# Mutating a nanobody against an archaeal PRC-barrel protein

The target is a PRC-barrel domain-containing protein from Archaea, or possibly one domain of it.

Target sequence: MAKVFASSLRDMRILTDKGLRVGRIFDMTVDENNGKIETIVVKPESREIAQSLNTDEDGNAVIPFSSVVAVRDYIVVSEKSLAIQRMKSR

Starting nanobody, numbered sequentially along the chain: EVQLVESGGGLVQAGGSLRLSCAASGSNFFHLYSRWYRQAPGKQRELVASITFRGKTKYVDSVKGRFTISRDNAENTLYLQMNSLKPEDTAVYYCWDLIFRGQLRMYWGQGTQVTVSS

Modelled complex:
């Protein structure tokens, strides 16, 4: 997986489908073979959000792109999908 | 399934102009982030210009004031207007596009040759 992202998009916000602010996009990961975006890497809005998600070594949330339900002026993720992700993390 | 097709390249005299186009095939696109790259013979591919979905642009210093990136969302086409061309602008120009269409994917065009003679 490779980072493909210029800093120009790092102000794009992530919301849940119920309007909860998750954070800001930091980066994305891509499958280099087919160009498909696999995850979004997010600077979390708060410590509580960070604790509710899978995080990397730097404290950024790592959200599978399968959780994304819409992309417009901001990225919308499914709260159901995030709750499932939380249950899988310890 | 999504194909990016560049056009508008060719041979031009120094001081001349060209307008490159990159048309995306298909429909229901959201263009999140678009770029032009170029690659001269024997050199690494370099970023030339970028434009975000909000219209924020950036340029490499060597083309600032001469090149303008733009996008026509109704026609799914990315443009690079190149003015005051110099021999050092000679390269294969590639479009790159980050497109949401049910999934979010990066796409590369196949490239179009730009040759600037002195």
């Amino acid at each position: 997986m490779a980072k493909v992202f210029a800093s120009s998009l790092r102000d794009m916000r992530i919301l849940t489908d119920k309007g909860l602010r998750v954070g800001r996009i930091f980066d994305m990961t891509v499958d280099e073979n087919n160009g498909k975006i696999e995850t979004i890497v997010v600077k979390p809005e708060s410590r509580e959000i960070a604790q509710s998600l899978n995080t990397d070594e730097d404290g950024n949330a790592v959200i599978p792109f399968s959780s994304v339900v819409a992309v417009r002026d901001y990225i919308v993720v499914s709260e159901k999908s995030l709750a499932i992700q939380r249950m899988k993390s310890r | 399934e999504v194909q990016l097709v560049e056009s508008g390249g060719g041979l031009v005299q120094a001081g001349g102009s060209l307008r490159l186009s990159c048309a995306a095939s298909g429909s229901n696109f959201f263009h999140l982030y678009s770029r032009w790259y170029r690659q001269a013979p024997g050199k690494q591919r370099e970023l030339v210009a970028s434009i975000t979905f909000r219209g924020k642009t950036k340029y490499v210093d060597s083309v600032k004031g001469r090149f303008t990136i733009s996008r026509d969302n109704a026609e799914n086409t990315l443009y690079l207007q190149m003015n005051s061309l110099k021999p050092e602008d000679t390269a294969v120009y590639y479009c790159w596009d980050l497109i949401f269409r049910g999934q979010l994917r990066m796409y590369w065009g196949q490239g179009t040759q730009v040759t600037v003679s002195s």

All structures and binding outcomes here are predicted from computer models of the complex, and none has been measured.

## Mutant 1: F53E

The starting nanobody, the initial baseline, has no reliably modeled position on the target, so its CDR2 residue Phe53 has no assignable contacts. Replacing this ring with negatively charged glutamate is predicted to be damaging. The mutant is not placed reliably either, which leaves the cause open, and Phe53 stays.

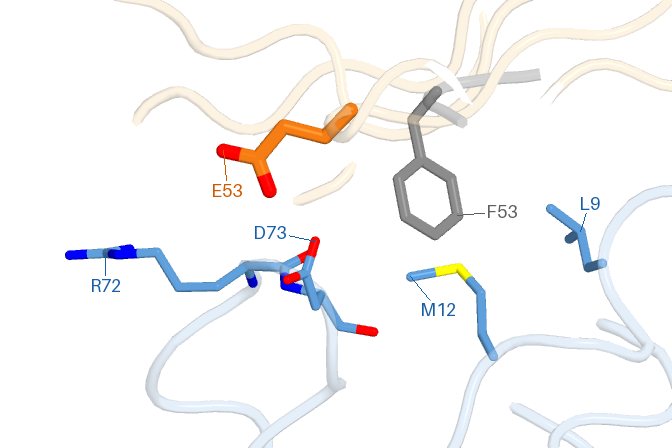
F53E near target Leu9, Met12, Arg72 and Asp73, with the old side chain in gray, the new one in orange and target residues in blue. In every panel, a dashed line is a polar contact in that particular model; the text counts only contacts that most of the models share.

## Mutant 2: L104N

In the binder's CDR3, Leu104, whose partners are unknown, becomes asparagine, similar in size but polar. The calculation disfavors the mutation. Lost hydrophobic surface may matter, although the model is too uncertain to show where. The baseline is unchanged.

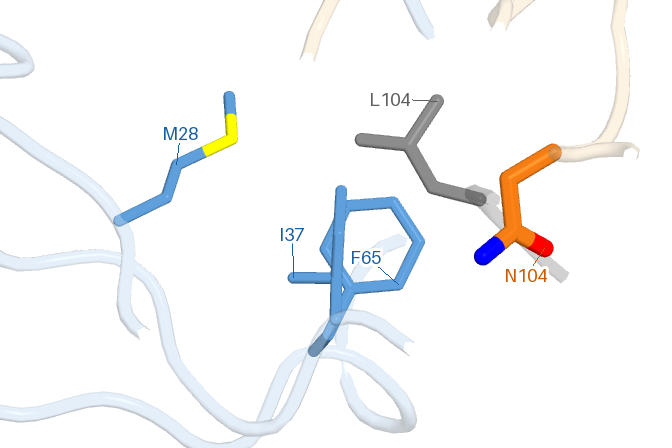
L104N with target Met28, Ile37 and Phe65.

## Mutant 3: F53K

Lysine puts a flexible, positively charged side chain in place of the binder's Phe53. This mutant is a poorer predicted binder and is set aside. Its orientation remains unresolved, but since both charges are disfavored, the loss of the nonpolar ring is a plausible common cause.

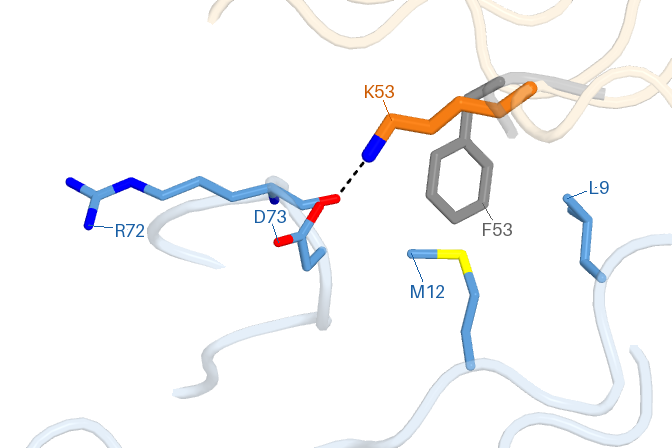
F53K with target Leu9, Met12, Arg72 and Asp73.

## Mutant 4: L104I

Isoleucine preserves the size and hydrophobicity of the binder's Leu104 while moving the branch closer to the backbone. The mutation is predicted to be damaging, so leucine remains. No dependable contacts emerge, but the two substitutions here suggest that shape matters as well as nonpolar character.

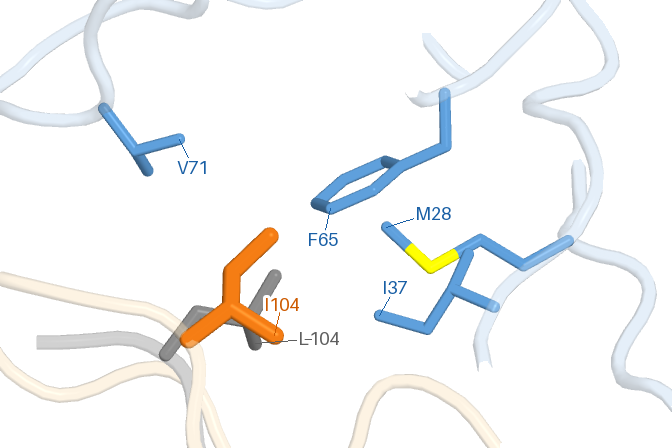
L104I with target Met28, Ile37, Phe65 and Val71, the old binder superimposed on the new pose.

## Mutant 5: L98Y

Leu98, another CDR3 residue with no established partners, gives way to the larger, aromatic tyrosine. The result is a poorer predicted binder, and the baseline stands. Crowding is conceivable, though it cannot be confirmed in so uncertain a complex.

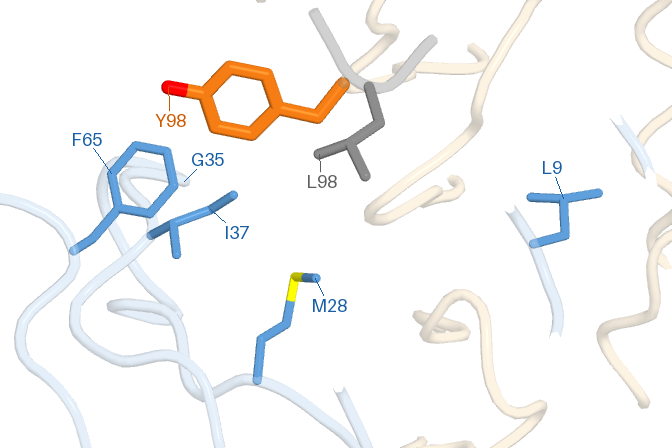
L98Y with target Leu9, Met28, Gly35, Ile37 and Phe65.

## Mutant 6: R105W

Tryptophan replaces the positive charge of CDR3 residue Arg105, whose surroundings are undefined, with a bulky double ring. The mutation is disfavored by the calculation and dropped. The nanobody still lacks a convincing binding orientation, so there are no contacts to explain why.

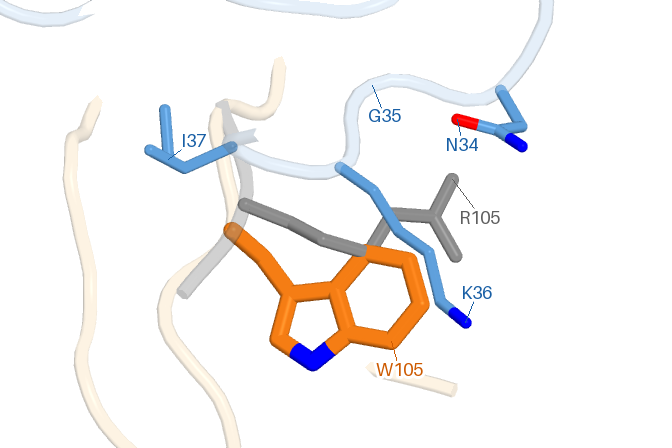
R105W with target Asn34, Gly35, Lys36 and Ile37.

## Mutant 7: R105A

Here the binder's Arg105 is cut back to the methyl group of alanine. Truncation is predicted to be damaging, and arginine stays. With the complex unresolved, the result indicates only that removing the charge and bulk is no remedy in this background.

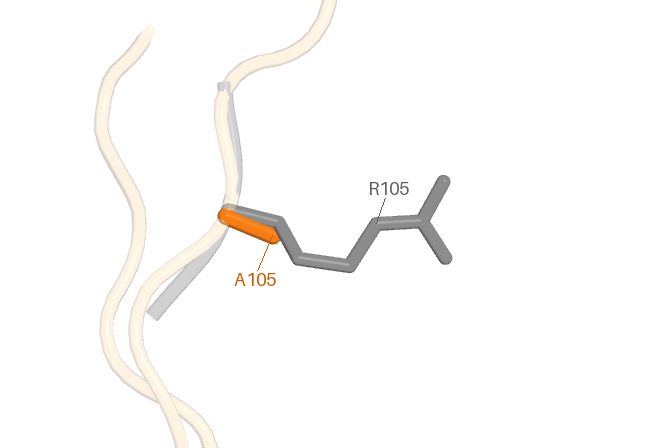
R105A, with the old binder superimposed on the new pose and no target residue near enough to draw.

## Mutant 8: K58N

Lys58 in CDR2, also without known contacts, becomes the shorter, neutral asparagine. The mutation is predicted to be tolerated, but it brings no clear gain and is not adopted. Placement is still uncertain, and the positive charge appears dispensable at this stage.

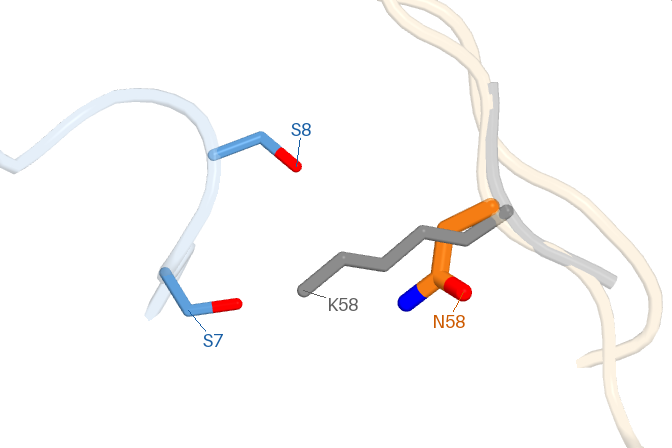
K58N with target Ser7 and Ser8.

## Mutant 9: M106H

The flexible, nonpolar Met106 of CDR3, which has no defined partners yet, is exchanged for histidine. The calculation disfavors this mutant, and methionine is retained. A rigid polar ring may suit the position poorly, but there is no trustworthy interface against which to check that idea.

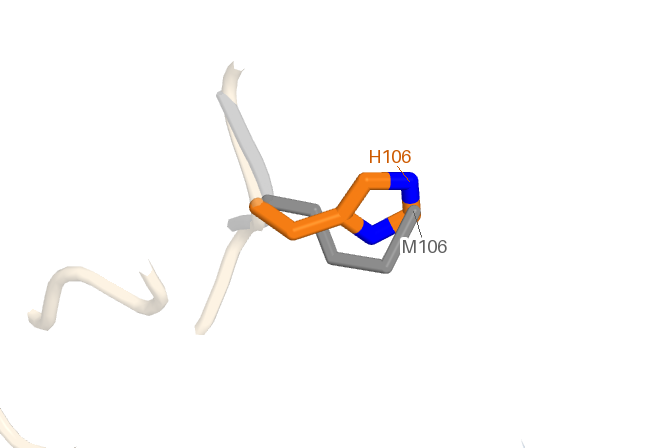
M106H, with the old binder overlaid on the new pose and no target residue within drawing range.

## Mutant 10: K58L

Leucine removes the charge of the binder's Lys58 and presents a branched hydrocarbon instead. This is a poorer predicted binder, so lysine stays. Contacts again offer no explanation, though the tolerance of asparagine hints that the position prefers a polar side chain.

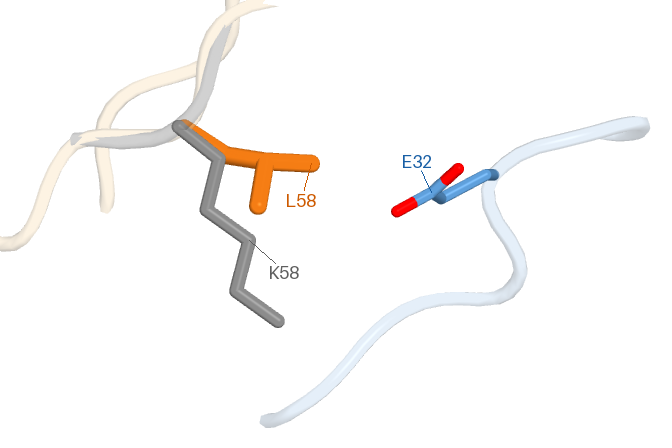
K58L with target Glu32, the old binder overlaid on the new pose.

## Mutant 11: F100L

Phe100 in CDR3, with no contacts that can be trusted, becomes leucine, which is hydrophobic but smaller and not aromatic. The mutation is predicted to be damaging and is discarded. The ring may offer useful surface, although the mutant has no settled position from which to judge.

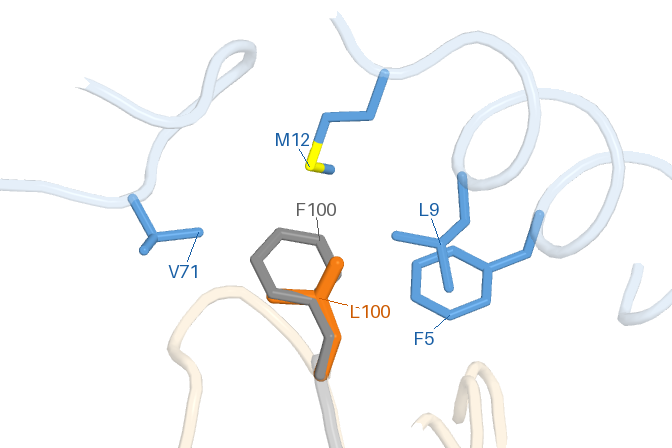
F100L with target Phe5, Leu9, Met12 and Val71.

## Mutant 12: Y33L

In CDR1, Tyr33, likewise without assignable partners, is replaced by the more compact leucine. The calculation favors this mutation by a large margin, and the mutant becomes the new baseline.

The nanobody now has a well-defined position in the model, with its Leu33 against Leu9 in a helix of the target. Two leucines can bury their nonpolar surfaces against each other. Tyrosine may have been too long, or its hydroxyl badly placed, to let the surrounding loops settle, which would explain how one small contact accompanies such a large predicted gain.

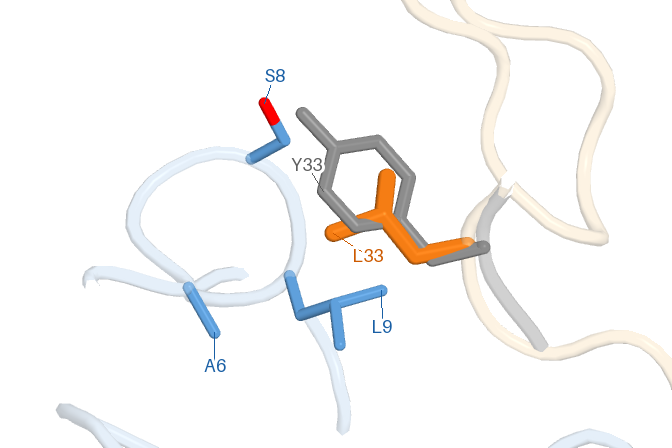
Y33L with target Ala6, Ser8 and Leu9.

## Mutant 13: F53Y

In the new baseline, the binder's Phe53 rests against target Leu9, Met12 and Asp73. Adding a hydroxyl to make tyrosine is predicted to be tolerated, with essentially no change, so phenylalanine is kept.

Tyr53 touches the same residues and adds a hydrogen bond to the backbone of target Asp73. That bond may only repay the cost of taking the hydroxyl out of water, leaving the shared ring to do the useful work.

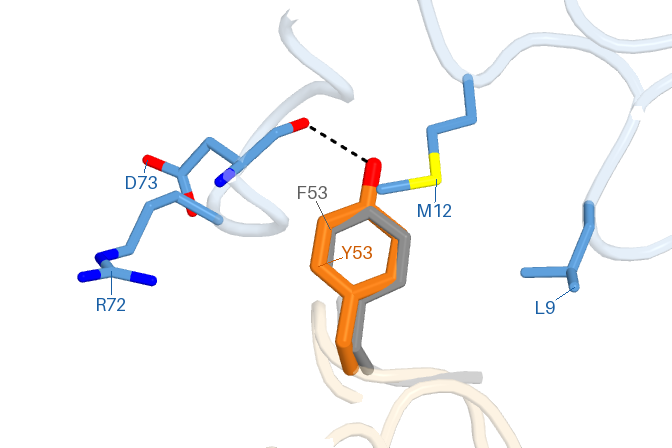
F53Y with target Leu9, Met12, Arg72 and Asp73.

## Mutant 14: F53A

Alanine removes the ring through which the binder's Phe53 touches target Leu9, Met12 and Asp73. The mutant is a poorer predicted binder and is not carried forward.

Ala53 makes no persistent contact with the target. Together with the glutamate, lysine and tyrosine results, this suggests that the position needs a broad aromatic face to cover the nonpolar side chains of Leu9 and Met12.

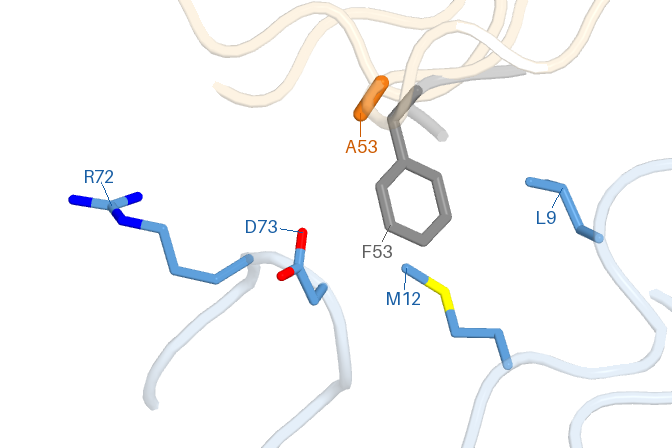
F53A with target Leu9, Met12, Arg72 and Asp73.

## Mutant 15: F100Y

The binder's Phe100 lies against target Phe65, in a helix, and Val71, in a strand. Changing it to tyrosine is predicted to be advantageous, and F100Y joins Y33L in the baseline.

Tyr100 keeps both partners and shows no new hydrogen bond, so the contacts do not account for the gain. Its hydroxyl might give the ring a more comfortable edge toward water. The earlier leucine result is consistent with a preference for an aromatic side chain here.

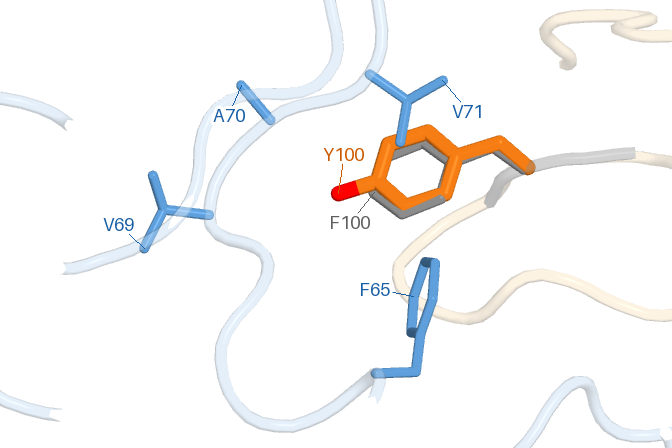
F100Y with target Phe65, Val69, Ala70 and Val71.

## Mutant 16: L33D

The binder's Leu33, which now touches target Ala6 as well as Leu9, is changed to negatively charged aspartate. The calculation disfavors the mutation, and Leu33 remains.

Asp33 forms a hydrogen bond to target Ser8 but gives up both nonpolar contacts. Elsewhere, binder Leu32 gains contact with target Val71, while binder Trp96 loses target Val4. One hydrogen bond probably cannot offset the lost packing and the cost of placing a charge beside a hydrophobic patch.

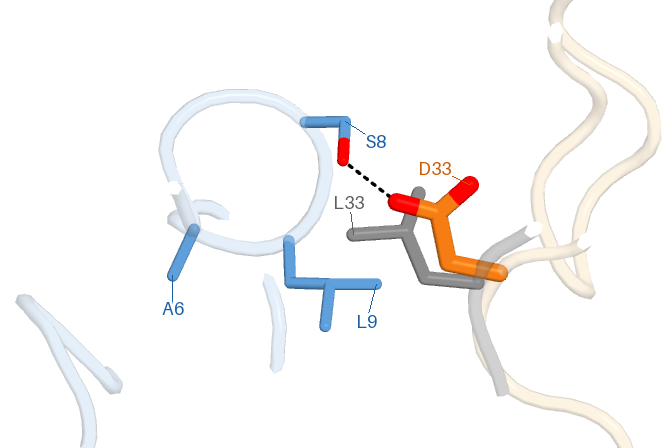
L33D with target Ala6, Ser8 and Leu9.

## Mutant 17: R105Y

The binder's Arg105 lies along Gly35 and Lys36 in a target loop, with its positive charge close to that of the lysine. Substituting tyrosine gives a better predicted binder, which becomes the baseline.

Tyr105 touches the same two residues without the like-charge pairing. Nearby, binder Leu98 gains contact with target Met28, and binder Gln103 meets target Phe65 and forms a hydrogen bond to the backbone of target Ile37. Relief of repulsion may let CDR3 sit more closely. Tryptophan and alanine also remove the charge, yet both are disfavored in the starting nanobody, so either tyrosine's particular shape matters or the benefit requires an interface that has already formed.

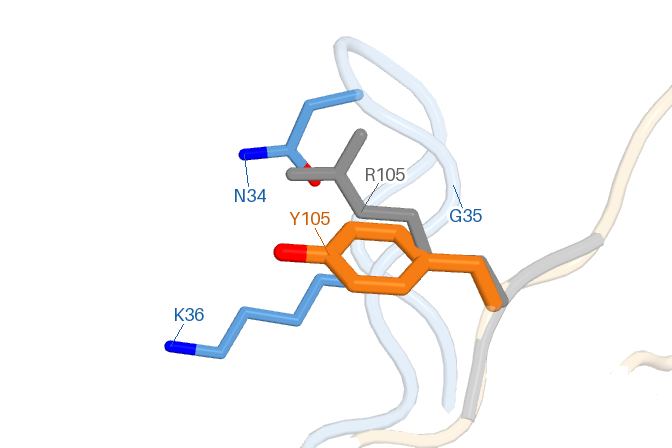
R105Y with target Asn34, Gly35 and Lys36.

## Mutant 18: M106I

The binder's Met106 touches target Val30 and Gly35, and its backbone forms a hydrogen bond with that of Gly35. Mutation to the shorter, branched isoleucine is predicted to be advantageous and is adopted.

Ile106 preserves the backbone bond and the Val30 contact, and although it no longer packs against Gly35, it reaches target Val4 and Ile37. Binder Leu32 also gains target Val71, while binder Gln103 loses its contacts with target Lys36 and Phe65 and its hydrogen bond to Ile37. A snug fit among aliphatic side chains apparently outweighs these losses, an interpretation that also fits the poor result with polar histidine.

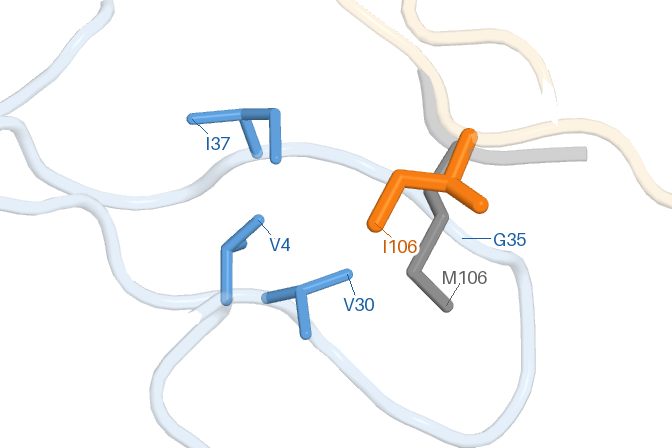
M106I with target Val4, Val30, Gly35 and Ile37.

## What the target wants from a binder

The best design is Y33L+F100Y+R105Y+M106I, a far better predicted binder than the starting nanobody, with a confidently modeled interface.

Final sequence: EVQLVESGGGLVQAGGSLRLSCAASGSNFFHLLSRWYRQAPGKQRELVASITFRGKTKYVDSVKGRFTISRDNAENTLYLQMNSLKPEDTAVYYCWDLIYRGQLYIYWGQGTQVTVSS

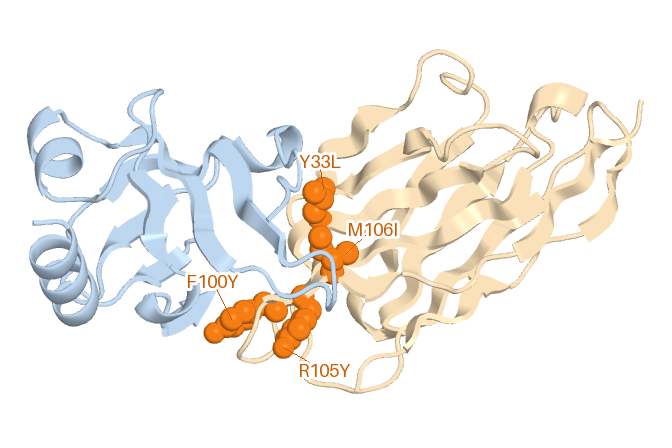
The final complex, with the target in pale blue, the binder in pale orange and the side chains that differ from the start as orange spheres.

The predictions favor covering two largely hydrophobic regions of the target. The first, around target Ala6, Leu9 and Met12, takes a compact nonpolar residue at binder position 33, where leucine gives the largest gain, and phenylalanine or tyrosine at position 53. Binder Phe30, Leu32 and Thr52 extend the packing around this region and toward target Val71, while binder Arg35 and Arg54 form hydrogen bonds to the target backbone. None of these supporting residues is tested by mutation.

The second region, including target Val4, Met28, Val30, Ile37, Phe65 and Val71, receives CDR3. Here the calculation favors leucine at binder positions 98 and 104, tyrosine at 100 and isoleucine at 106. Binder Leu104 and Ile106 also pair their backbones with target Ile37 and Gly35, respectively, and the neutral Tyr105 between them lies against target Lys36.

The predictions argue against charge or truncation at binder position 53, tyrosine or aspartate at 33, and arginine at 105 beside the target's lysine. More tentatively, because they are tested only before the complex is well defined, tyrosine at 98, leucine at 58 or 100, asparagine or isoleucine at 104, tryptophan or alanine at 105 and histidine at 106 are also disfavored. Overall, well-fitted nonpolar packing is predicted to serve this target better than an added side-chain hydrogen bond.